Researcher: The site on this heavy-metal-associated domain-containing protein combines an exposed chain end, short stretches of strand, a polar loop and a proline-rich tail. How does a helical minibinder satisfy the backbone polar groups while covering the greasy patches between them?

The target is: MTTLDIKFRYATQPSEAVLLALSGAREVYGIRRINFDREKQTVLVEYDATRLTGAVVANLLRRSGLDIVEELSLIPPPPTPAPAAPAA

The starting binder is: SERAIRQLLLEIITKYLHKYRKKLFSKAGVRAMLRDAKREIITRLKRYGAGEYRDLAKMLMKKVLYDFREDFPESIIKSALSMVDKVDFYNDHQ

Computed backbone of the complex, before any changes:
Amino acid sequence: MTTLDIKFRYATQPSEAVLLALSGAREVYGIRRINFDREKQTVLVEYDATRLTGAVVANLLRRSGLDIVEELSLIPPPPTPAPAAPAA
Amino acid sequence: SERAIRQLLLEIITKYLHKYRKKLFSKAGVRAMLRDAKREIITRLKRYGAGEYRDLAKMLMKKVLYDFREDFPESIIKSALSMVDKVDFYNDHQ
Repeated sequence: MTTLDIKFRYATQPSEAVLLALSGAREVYGIRRINFDREKQTVLVEYDATRLTGAVVANLLRRSGLDIVEELSLIPPPPTPAPAAPAA
Repeated sequence: SERAIRQLLLEIITKYLHKYRKKLFSKAGVRAMLRDAKREIITRLKRYGAGEYRDLAKMLMKKVLYDFREDFPESIIKSALSMVDKVDFYNDHQ
């Protein structure tokens, strides 16, 4: 099995109705885990990448009522090359 | 880190497998998918200064292709795994 993690930030704490809908979305074949960090307002989703894409996962969360505002990269940005000295 | 590079490589490989999913019934489709995935892997590994992970990339490509085996005809998946063995991640040229 090929699994990937994807992390999102959300704007609004999920209501009980949203959590119930997410429970149903979690039964979609290929969603393995959904972990919330309520202090940071982030959600980490572990999914089967042979079945799903990150875009589909984001869509499932939004359709459940979660107000996703951005995807957070789990891969650090590449090293920034040192800026070239400006030509004088 | 190795964990971040592993995540990056898996994201690239699965992205191209999904992109070419409807073309995995032919060797030409598989070859196109592998070419594009190799090109992006090399580019991203160079950008991260992570060239030591080229052997990991080949291993992950084989593993992910095997995990996607239900999306291939049986004869095509065998050819695809053989094609991955021939991919040269140490040379940017085809």

Modeller: Every structure and effect here is a prediction, with no binding measurements behind it. The binder's first helix runs past target L4, I75 and the A49–T53 loop. Its second meets the prolines, and its third meets M1, T2 and the loop. Each variant is compared with the reference, the best design so far.

Researcher: What does R21E+V64I+D67S do?

Modeller: Predicted affinity is much lower, with no reliable placement of the binder. R21 had hydrogen-bonded to the backbone of target T50, while V64 touched T2 and D67 bonded to M1 and T2. Lost hydrogen bonds may be responsible, but the mutations cannot be separated.

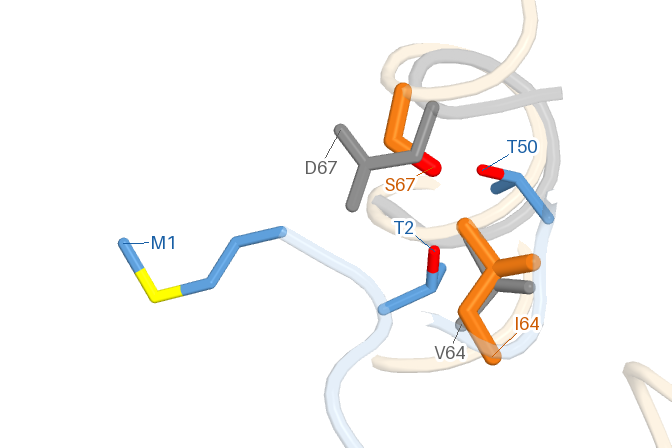
D67S and V64I near target M1, T2 and T50, with old side chains gray, new ones orange and target residues blue. Dashes in these pictures mark polar contacts in a single prediction; some don't hold up in repeat predictions, and the text doesn't count them.

Researcher: And Y48E+D67N+F68M?

Modeller: Again predicted affinity falls steeply, and the binding mode is uncertain. The mutations remove Y48's ring from target I75, P77 and P78, D67's charge from the chain end, and F68's ring from A49 and T50. Any could contribute.

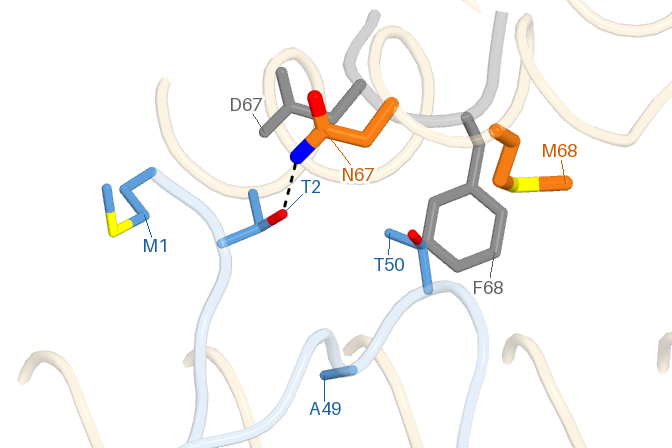
D67N and F68M near target M1, T2, A49 and T50.

Researcher: What about A4I?

Modeller: Predicted affinity is higher, and this becomes the reference. Isoleucine rests against target P76, as alanine did. Its larger hydrocarbon side chain probably covers more of the proline ring.

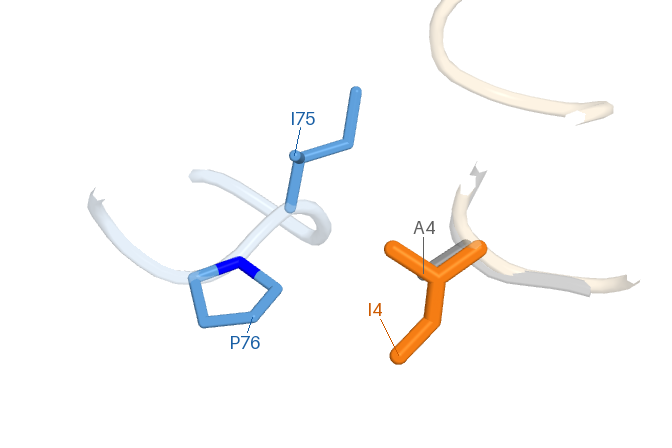
A4I beside target I75 and P76.

Researcher: How does D67F fare?

Modeller: It gives much lower predicted affinity and no dependable pose. Aspartate bonded to the backbone of target M1 and T2 and to T2's side chain. A phenyl ring cannot replace those hydrogen bonds, which likely explains the loss.

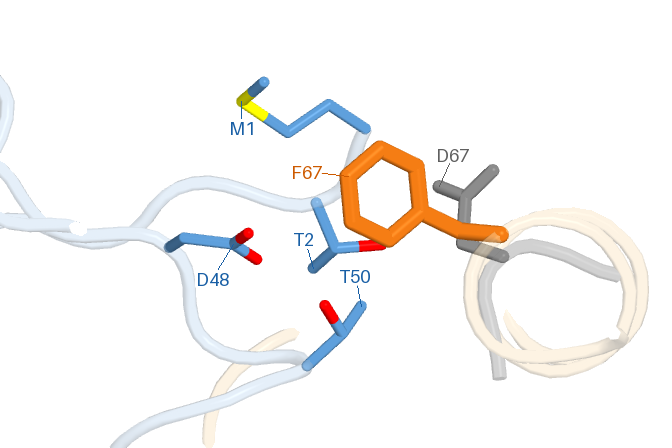
D67F laid onto the earlier design's pose, with target M1, T2, D48 and T50.

Researcher: What happens with E11D?

Modeller: Predicted affinity drops sharply. The shorter side chain only grazes target L4, and binder H18 and R21 lose their backbone bonds to L52 and T50. Target R51 gains a salt bridge to binder D71 but also sits near the like charge of R21. The whole helix may have shifted.

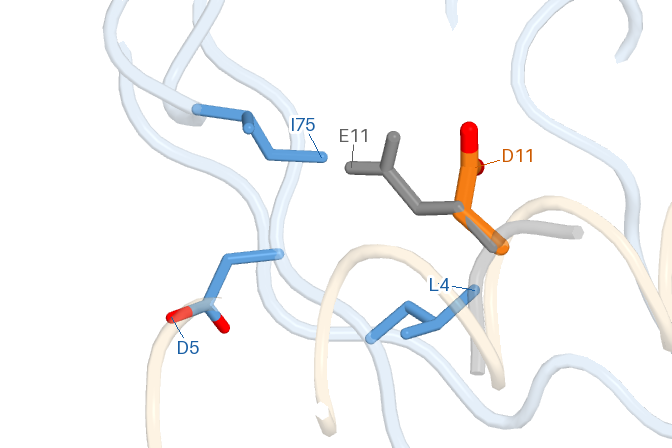
E11D with target L4, D5 and I75.

Researcher: And K63W?

Modeller: Predicted affinity is far lower. Lysine donated a hydrogen bond to the backbone of target M1, whereas tryptophan scarcely reaches that residue. Binder R21 also loses its bond to T50. A flexible donor seems to suit this spot better than a rigid ring.

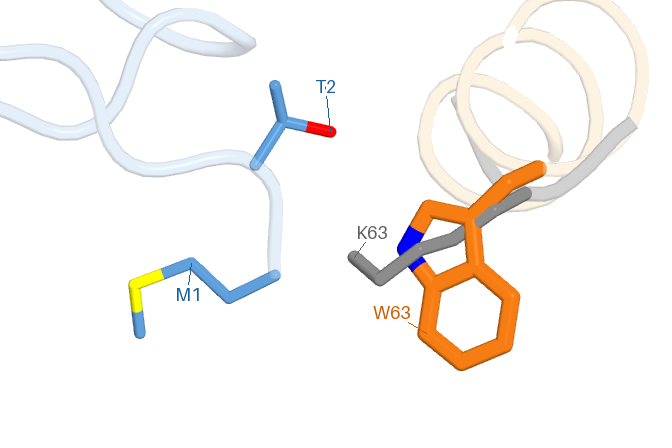
K63W beside target M1 and T2.

Researcher: What does F68W give?

Modeller: A much lower predicted affinity. Phenylalanine lay against target A49 and T50, and tryptophan keeps only T50. The larger ring may fit poorly against the loop.

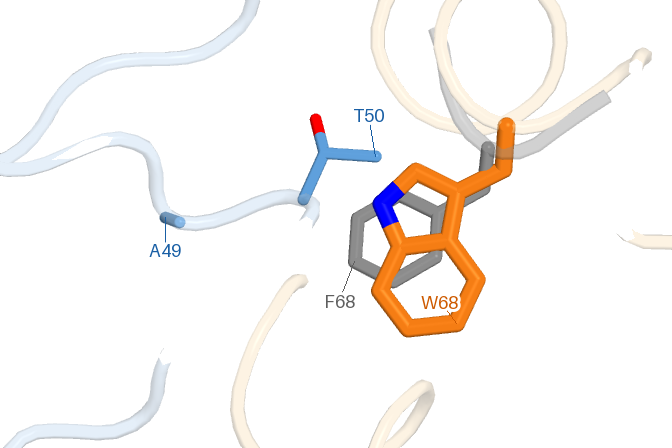
F68W beside target A49 and T50.

Researcher: And F68S?

Modeller: Predicted affinity rises, so the reference now carries A4I+F68S. Serine hardly contacts target T50, but binder L17 now rests on it, and binder D71 forms a salt bridge with R51. Removing the ring plausibly lets its neighbours settle closer.

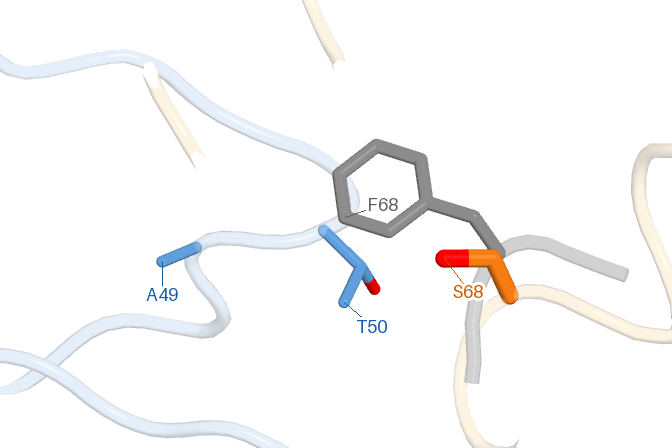
F68S with target A49 and T50.

Researcher: How about Q7M+E11K+S68Y?

Modeller: Predicted affinity is much lower, and no convincing pose emerges. The variant removes Q7's means of bonding to the backbone of target D5, reverses a charge beside L4 and returns a ring beside T50. It cannot tell us which matters.

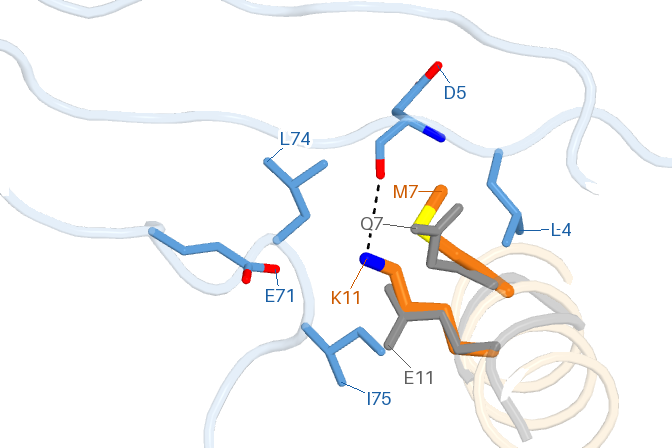
Q7M and E11K near target L4, D5, E71, L74 and I75.

Researcher: What about S68Y alone?

Modeller: It too leaves predicted affinity far lower. Tyrosine touches target T50 and bonds to the backbone of A49, and binder R3 pairs with D5. However, binder T14, L17 and H18 lose contacts with A49, T50 and L52 respectively. The ring seems to displace the first helix, which could also account for the preceding result.

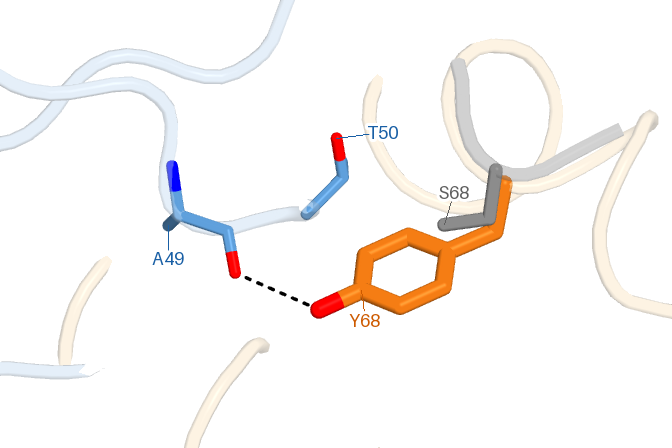
S68Y beside target A49 and T50.

Researcher: And E11K alone?

Modeller: Predicted affinity is about the same, so the reference stands. Lysine only brushes target L4, E71 and I75, and binder Q7 loses its bond to D5. Aspartate also loosened the L4 contact yet fared far worse, so side-chain length may matter more here than charge.

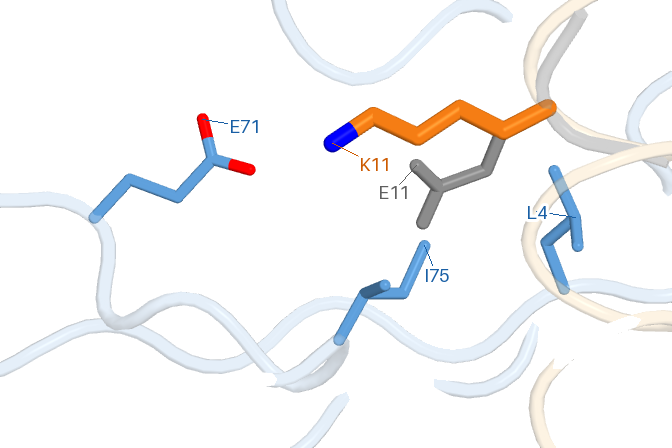
E11K with target L4, E71 and I75.

Researcher: What follows from L10R+E11S+K63E?

Modeller: A large fall in predicted affinity, with the binder's position unresolved. Both L10 and E11 lay against target L4, and K63 bonded to M1. Charge beside a leucine, a shortened side chain and a lost donor are all possible causes.

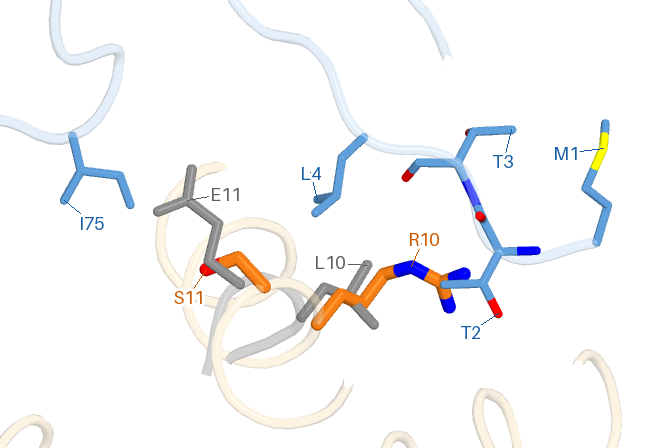
L10R and E11S laid onto the earlier design's pose, with target M1, T2, T3, L4 and I75.

Researcher: How does Q7R compare?

Modeller: Predicted affinity is essentially unchanged. Arginine trades the backbone bond to target D5 for a salt bridge and touches L74 as well as I75, while binder S68 settles against T50. An exposed salt bridge competes with water, perhaps explaining why there is no gain to carry forward.

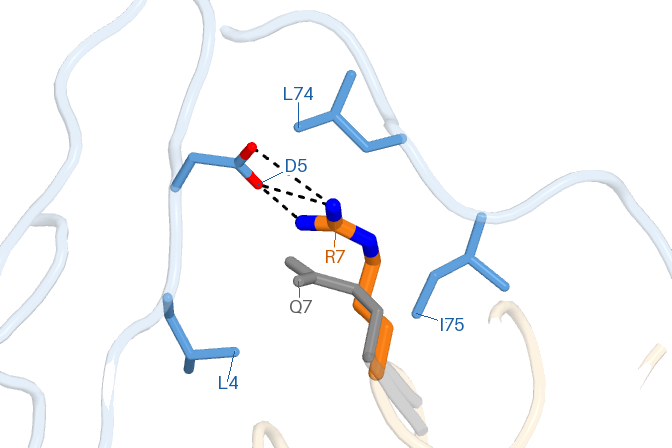
Q7R with target L4, D5, L74 and I75.

Researcher: And G51L?

Modeller: It makes no real difference to predicted affinity and is not kept. Neither residue in this binder loop contacts the target steadily, although binder S68 again meets T50.

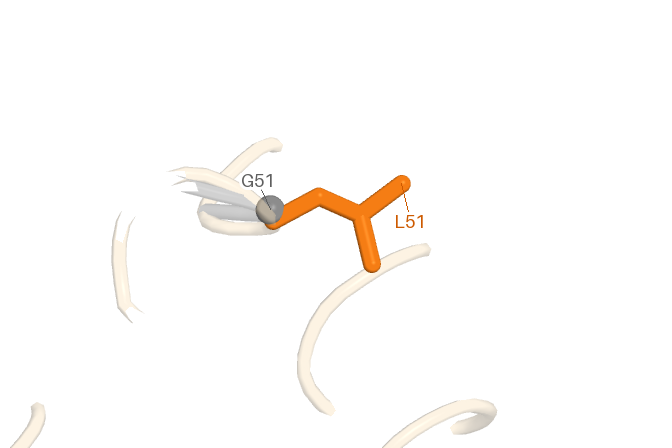
G51L, with no target residue close enough to be drawn.

Researcher: What about L10I+R47P+D71E?

Modeller: Predicted affinity is lower. Binder I10 reaches target T2 as well as L4, but E11 leaves L4 and binder E71 lacks the salt bridge to R51. P47 touches P79 in place of P78, and Y48 slips from I75 and P77 toward P79. Proline may distort the second helix, though its effect is not isolated.

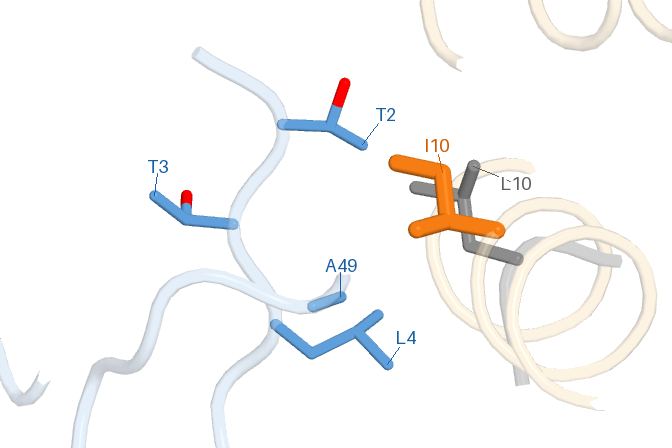
L10I near target T2, T3, L4 and A49.

Researcher: And Q7M+E11K+R44E?

Modeller: Predicted affinity is higher, and all three mutations join the reference. Methionine gives up the bond to target D5 but stays against I75, while lysine now lies along both L4 and I75. Binder S68 meets T50, and position 44 has no steady target contact before or after. Better hydrophobic coverage is plausible, but no single mutation can take the credit.

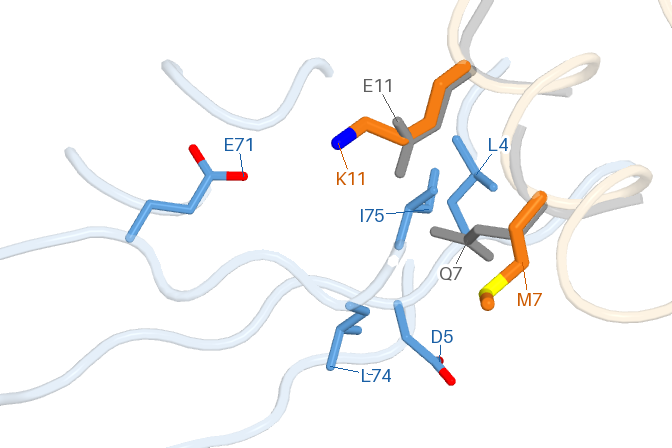
Q7M and E11K with target L4, D5, E71, L74 and I75.

Researcher: What does G49L do?

Modeller: Predicted affinity is much lower, and the pose is unreliable. Binder G49 had no steady target contact, so contacts do not explain this. Glycine may permit a turn after Y48 that leucine resists.

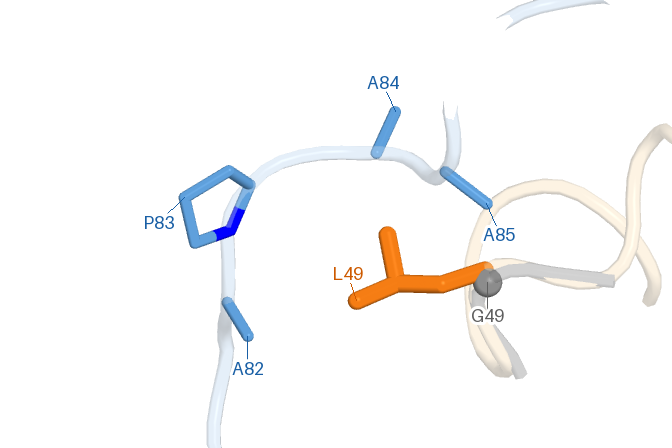
G49L laid onto the earlier design's pose, with target A82, P83, A84 and A85.

Researcher: And D67E?

Modeller: Predicted affinity goes down. Glutamate keeps the bonds to target M1 and T2, and binder K63 adds one to T2, but S68 leaves T50. The extra methylene may nudge the third helix away or cost more to hold still.

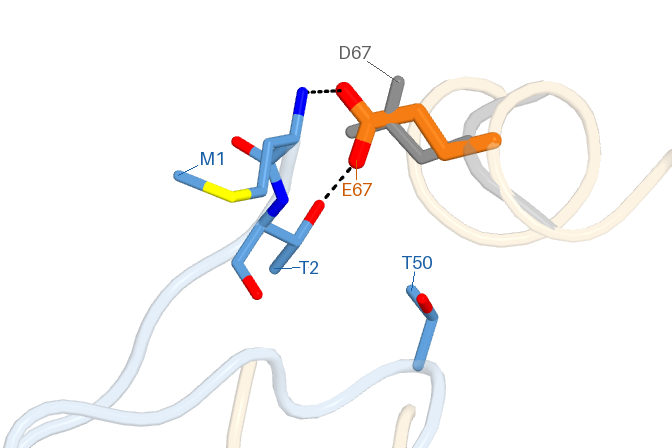
D67E with target M1, T2 and T50.

Researcher: What about L10I alone?

Modeller: Predicted affinity holds about level, and the reference stays. Isoleucine touches target T2 and L4, as leucine does in this reference. Binder H18 and V64 gain contacts with T50 and T2, while K11 loses I75. Either hydrophobic shape appears acceptable.

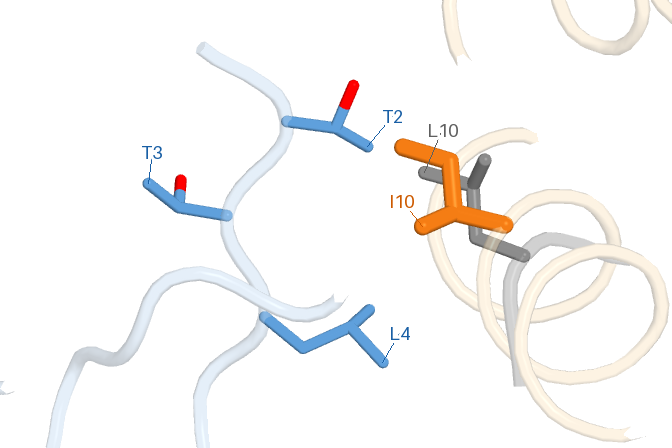
L10I beside target T2, T3 and L4.

Researcher: Which design comes out best, and what does this target want?

Modeller: The best carries A4I+Q7M+E11K+R44E+F68S, with much higher predicted affinity than the start and a confidently modelled interface.

Its sequence is: SERIIRMLLLKIITKYLHKYRKKLFSKAGVRAMLRDAKREIITELKRYGAGEYRDLAKMLMKKVLYDSREDFPESIIKSALSMVDKVDFYNDHQ

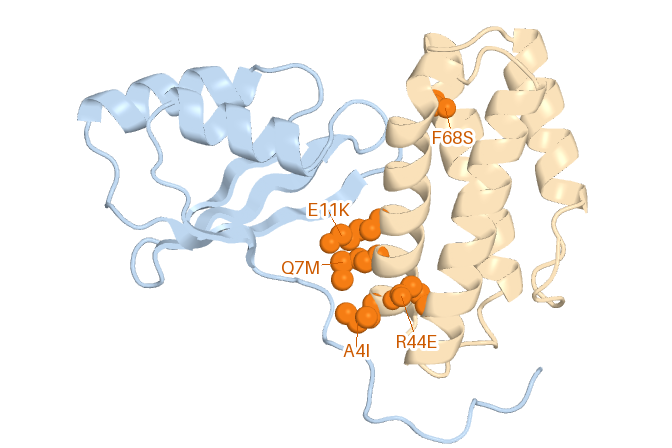
The whole final complex, with the target pale blue, the binder pale orange and side chains that differ from the start as orange spheres.

Modeller: The predictions favor hydrophobic coverage of target L4, I75 and P76, with isoleucine at binder position 4, leucine or isoleucine at 10, and long side chains at 7 and 11, best as methionine and lysine alongside E44. At the target's chain end they favor hydrogen bonds from K63 and the short acid D67.

Beside the target's A49–T53 loop they favor a small residue at 68, apparently leaving room for binder L17 to meet T50 and D71 to pair with R51. Binder H18 and R21 bond to that loop's backbone, and Y48 covers the proline-rich tail, although none of these is tested alone. The changes to avoid are large rings at 63, 67 or 68, aspartate at 11, glutamate at 67, and leucine in place of binder G49.